Designing a minibinder for a Pseudoalteromonas C-type lysozyme inhibitor domain-containing protein

Target sequence: MRTQLLRAAIGVCMAGSAFAAQATIFTCSGVVTKVASHNGNFEVRYNSERFGAQMEPVIIYDTHTYLLGPVLKAIEAGQTSGTIYNLVIENRDGSDTRCYDGESENALIGISKKY

Starting binder sequence: GRRRFHDLEFKSGNLTYKFFSDDDGAFVIVTDPDGNELLSIDFDLDDEFDLKAAYVYLRYIFDKIPDELLSEFISKHLKFITKVLKAMQ

All structures and binding outcomes here are computed predictions, not measurements.

The first design, A53->G + K64->G, is examined against the starting binder, which serves as the parent, or best design so far. Predicted binding is greatly diminished, and no reliable complex emerges. In the binder's first helix, A53 rests against target F42 and K64 forms a salt bridge with target E76. Glycine offers neither contact and may also loosen the helix.

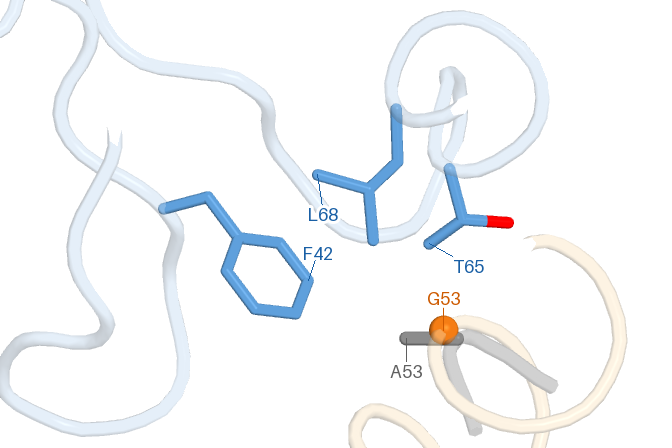
A53->G near target F42, T65 and L68, with the old side chain gray, the new one orange and target residues blue. Throughout, dashed lines are the polar contacts of just the one model drawn; some don't hold up in repeat predictions, and the text doesn't count them.

Design L15->A + K64->G, compared with the parent, shows a large loss in predicted affinity. L15, in the binder's second strand, only grazes target E76 and Q79, and the binding mode becomes uncertain. Both designs so far remove K64, which casts suspicion on that change without isolating it.

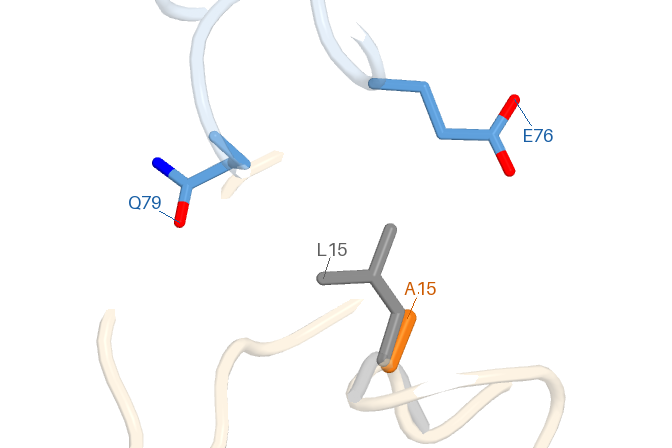
L15->A, laid onto the parent's pose, near target E76 and Q79.

In this model, V56->Q + Y60->D appears to leave the binder much worse at binding, with no dependable pose. Along the parent's first helix, V56 meets target L68, while Y60 covers target L72 and hydrogen-bonds to E76. Polar replacements probably suit these leucines poorly, and aspartate may repel E76.

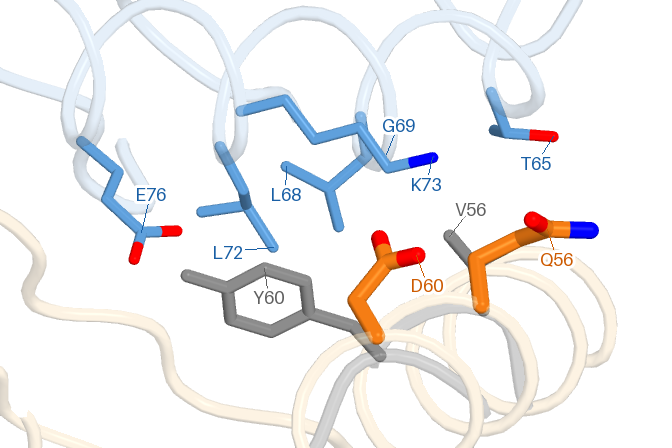
V56->Q + Y60->D near target L68, L72 and E76.

With L15->I + F43->V, the binder is predicted to hold the target far less firmly and finds no settled position. Binder L15 and F43, the latter in the fourth strand, make only glancing contacts, F43 with target F42. These hardly explain the loss, which may involve the binder's own packing.

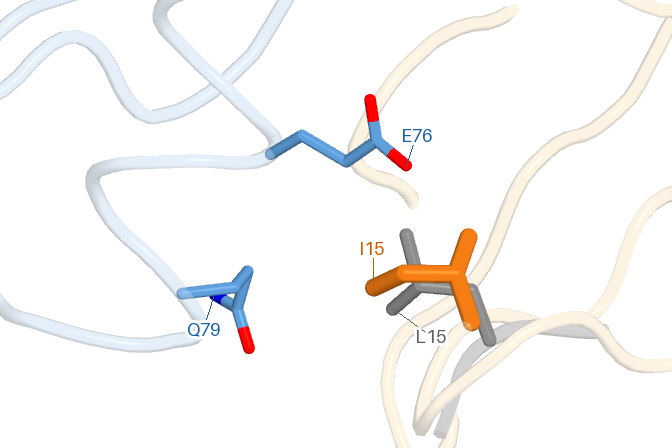
L15->I, laid onto the parent's pose, near target E76 and Q79.

Next, N36->E + D42->K is examined, and predicted binding is enhanced. In a binder loop where asparagine had no lasting contact, E36 lies against target K34 and forms a salt bridge. Binder position 42 keeps its backbone hydrogen bond to target S37. The new charge pair may help, though the two changes cannot be separated. This design becomes the parent.

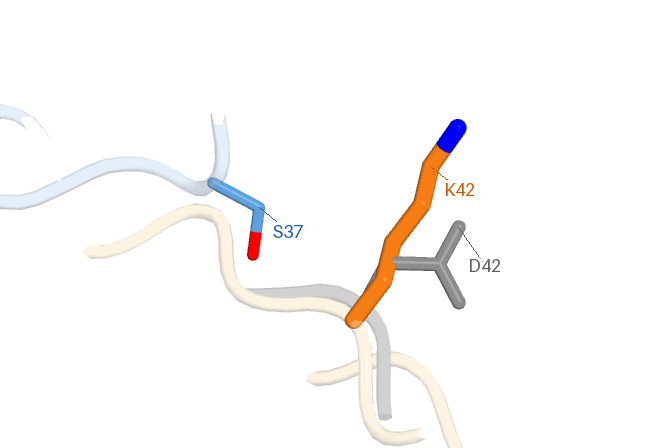
D42->K beside target S37.

Design F19->L + V56->S shows a loss in predicted affinity. Binder position 19, in the second strand, stays clear of the target. S56 gives up valine's contact with target L68, instead touching Y66 and hydrogen-bonding to the backbone of Y66 and G69. New contacts appear elsewhere too, but may not repay the lost nonpolar packing. The parent stays.

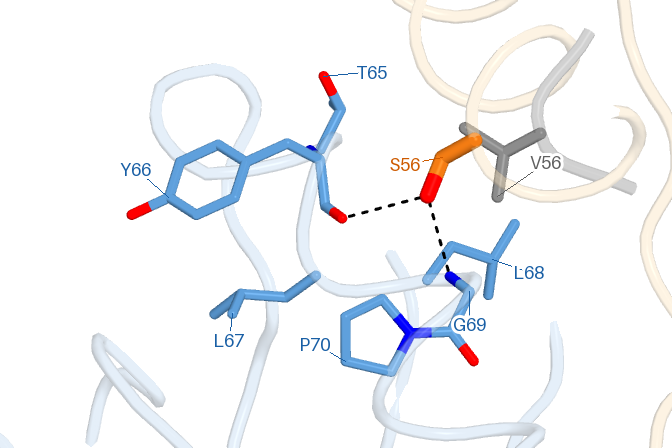
V56->S near target Y66, L68 and G69.

In the model, Y57->S + Y60->F leaves the binder much worse at binding. Binder F60 still covers target L72 but lacks the hydroxyl that bonded to E76. Position 57, in the same helix, trades a faint contact with L72 for one with L68, and binder L38 loses target I75. Removing the ring at 57 may disturb how the binder sits.

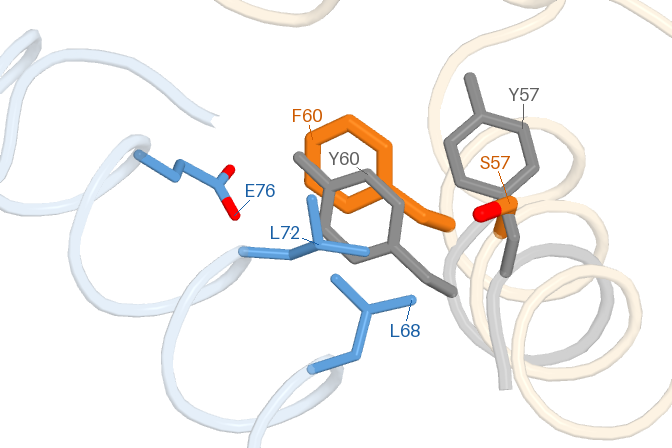
Y57->S + Y60->F near target L68, L72 and E76.

With E36->L + E37->Y, the binder is expected to hold the target far less firmly. Binder L36 loses contact with target K34, salt bridge included, while position 37 only brushes that lysine before and after. Binder I41 gains target L68. Two hydrophobic residues may suit this formerly acidic loop poorly, so the lost bridge need not be the cause.

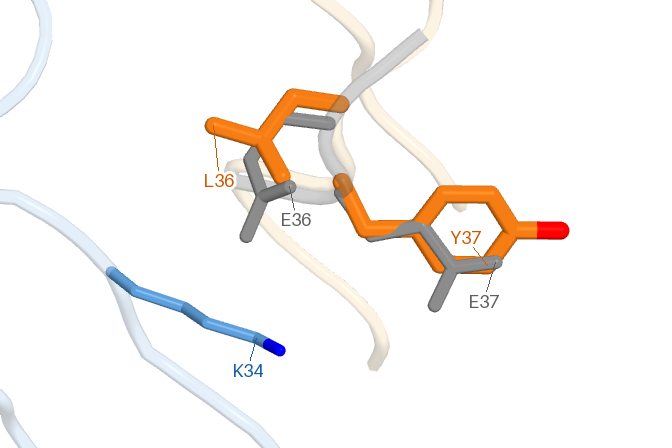
E36->L + E37->Y near target K34.

When D32->Y + L38->N is examined, predicted binding is greatly diminished and the pose is uncertain. Binder loop residue D32 just reaches target Q79. L38, in the fourth strand, pairs its backbone with target V35 and sets its side chain against I75 and Q79. Asparagine is probably a poor partner for the isoleucine, though the tyrosine may also contribute.

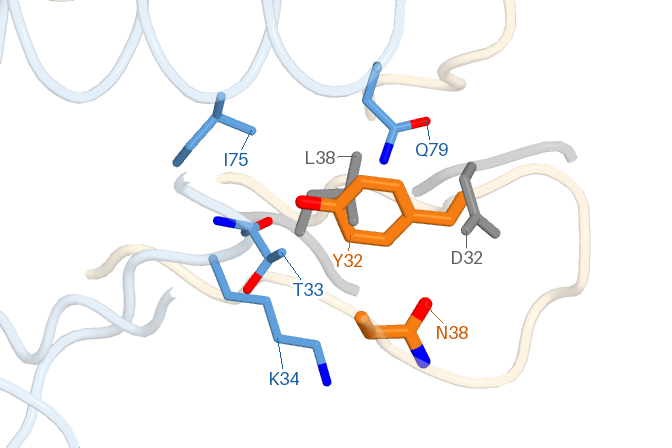
D32->Y + L38->N, laid onto the parent's pose, near target I75 and Q79.

Design D50->H + A87->V shows a large gain in predicted affinity. In the binder's first helix, where aspartate had no steady partner, H50 rests on target G40 and hydrogen-bonds to its backbone. Glycine leaves that backbone accessible to a ring. Binder F43 also settles against target F42. V87, in the second helix, makes no stable target contact, so histidine is the likelier cause. Both changes pass into the new parent.

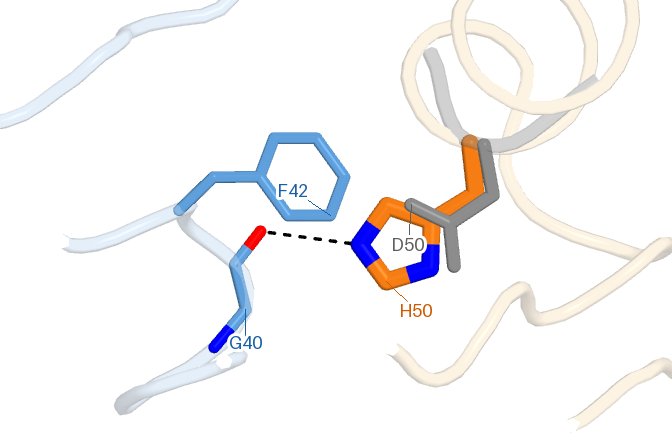
D50->H near target G40 and F42.

In this model, K18->E + D63->E leaves the binder about as good at binding as the parent, which is retained. Neither binder position, in the second strand and first helix respectively, engages the target steadily with either side chain. That probably explains the tolerance, even of a charge reversal.

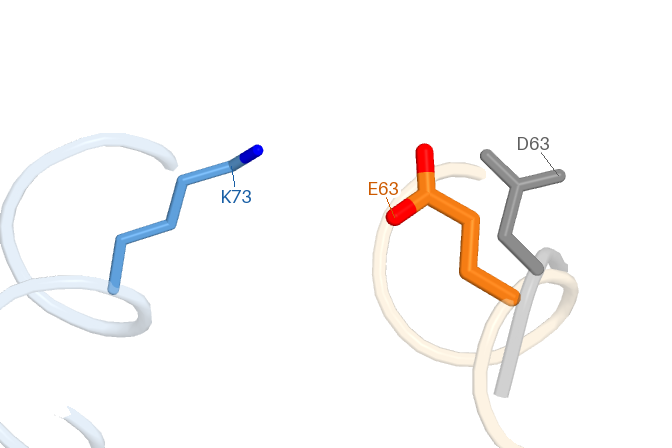
D63->E near target K73.

With L15->F + L38->F, the binder is predicted to hold the target about as firmly. Binder F15 makes fuller contact with target Q79, and F38 preserves leucine's contacts with V35, I75 and Q79, suggesting room for a larger nonpolar group. The bridge from binder E36 to target K34 disappears without an evident net cost. Neither change is kept.

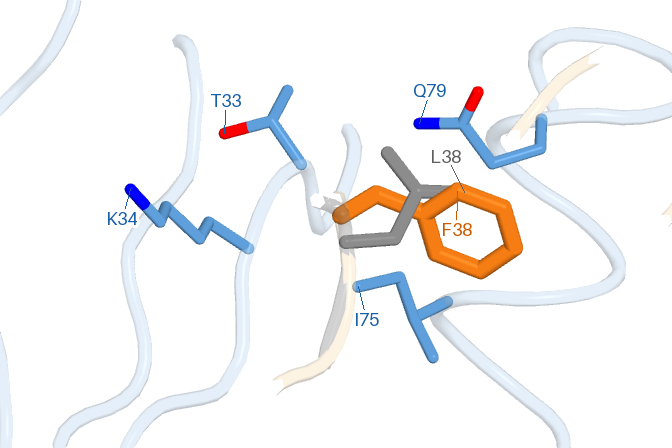
L38->F near target I75 and Q79.

Here L39->V + K64->R is examined, and predicted binding is enhanced. Binder V39, in the fourth strand, keeps the contacts with target V35 and L72, while binder I41 gains L68. R64 retains the salt bridge to target E76 and also lies against it. Valine's preference for strands or arginine's broader contact could be responsible. The design becomes the parent.

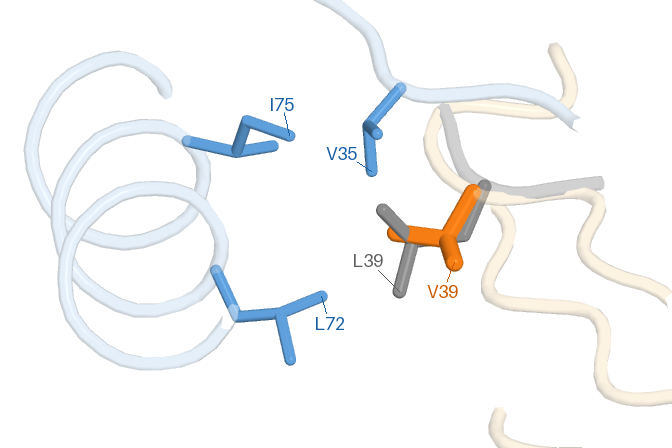
L39->V near target V35, L72 and I75.

Design E36->K + R64->K shows essentially no change in predicted affinity, and the parent stays. Binder K36 loses target K34, K64 keeps only the salt bridge with target E76, and binder I41 picks up target A36. The charge pair at 36 thus seems dispensable here, and lysine appears adequate at 64.

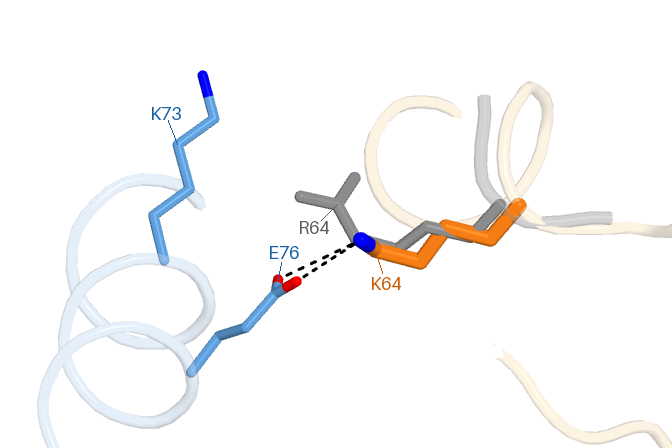
R64->K near target K73 and E76.

In the model, F43->L + Y60->F leaves the binder no better or worse at binding, and is not adopted. Binder L43 keeps target F42 but loses L68, while binder K52 gains T65. F60 lies against target L72, K73 and E76 without the hydrogen bond. The hydroxyl seems optional, which points toward Y57->S in the earlier pairing, although the parents differ.

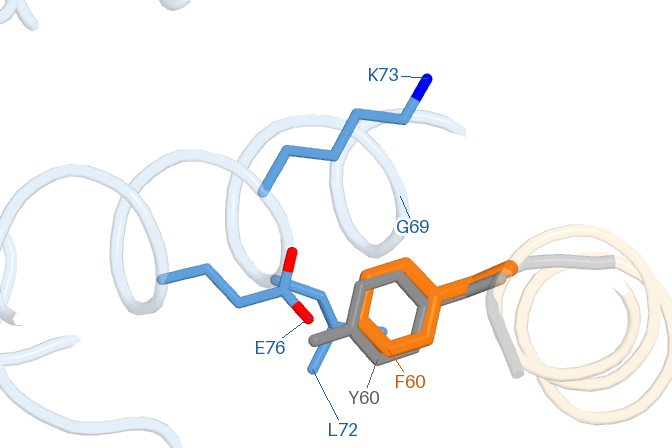
Y60->F near target L72, K73 and E76.

With Y57->Q + Y60->A, the binder is predicted to hold the target less firmly. Both binder tyrosines cover target L72, and Y60 also engages K73 and E76, whereas their replacements only skim that helix. Binder V39 loses L72, and I41 and F43 lose L68. The rings probably support a shared hydrophobic patch.

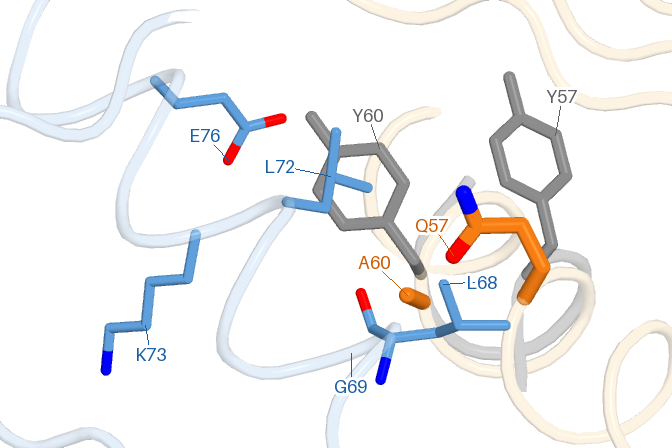
Y57->Q + Y60->A near target L68, G69 and L72.

The best design overall carries N36->E + D42->K + D50->H + A87->V + L39->V + K64->R. Its interface is modelled with confidence, and it is predicted to bind far better than the starting binder.

Final binder sequence: GRRRFHDLEFKSGNLTYKFFSDDDGAFVIVTDPDGEELVSIKFDLDDEFHLKAAYVYLRYIFDRIPDELLSEFISKHLKFITKVLKVMQ

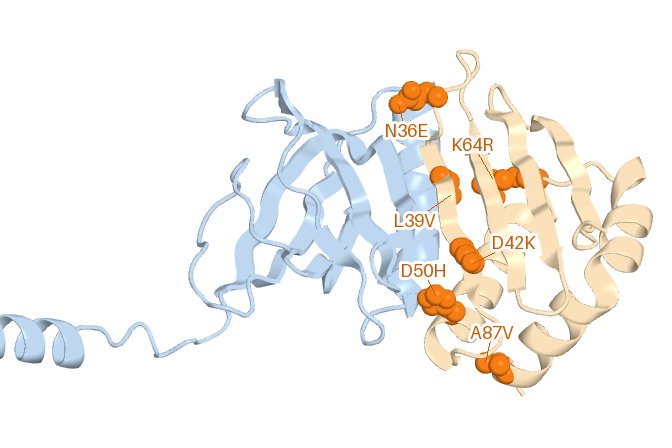
The final complex, with the target pale blue, the binder pale orange and side chains that differ from the start as orange spheres.

The predictions favor a binder strand whose backbone, at 38, 40 and 42, hydrogen-bonds to target V35 and S37. Its side chains at 38, 39, 41 and 43 are best kept hydrophobic, to cover target V35, F42, L68, L72 and I75. In the adjoining binder helix, the favored pattern is F49 and A53 against target F42, histidine at 50 on G40, a nonpolar residue at 56 on L68, aromatic rings at 57 and 60 over L72, and a positive charge at 64 facing E76. The salt bridge at binder 36 and the hydroxyl at 60 appear optional.

The predictions disfavor glycine in this helix, small or polar replacements at binder 38, 56, 57 and 60, a hydrophobic pair at 36 and 37, and I15 together with V43. Because every design pairs two changes, each preference for a single position remains an inference.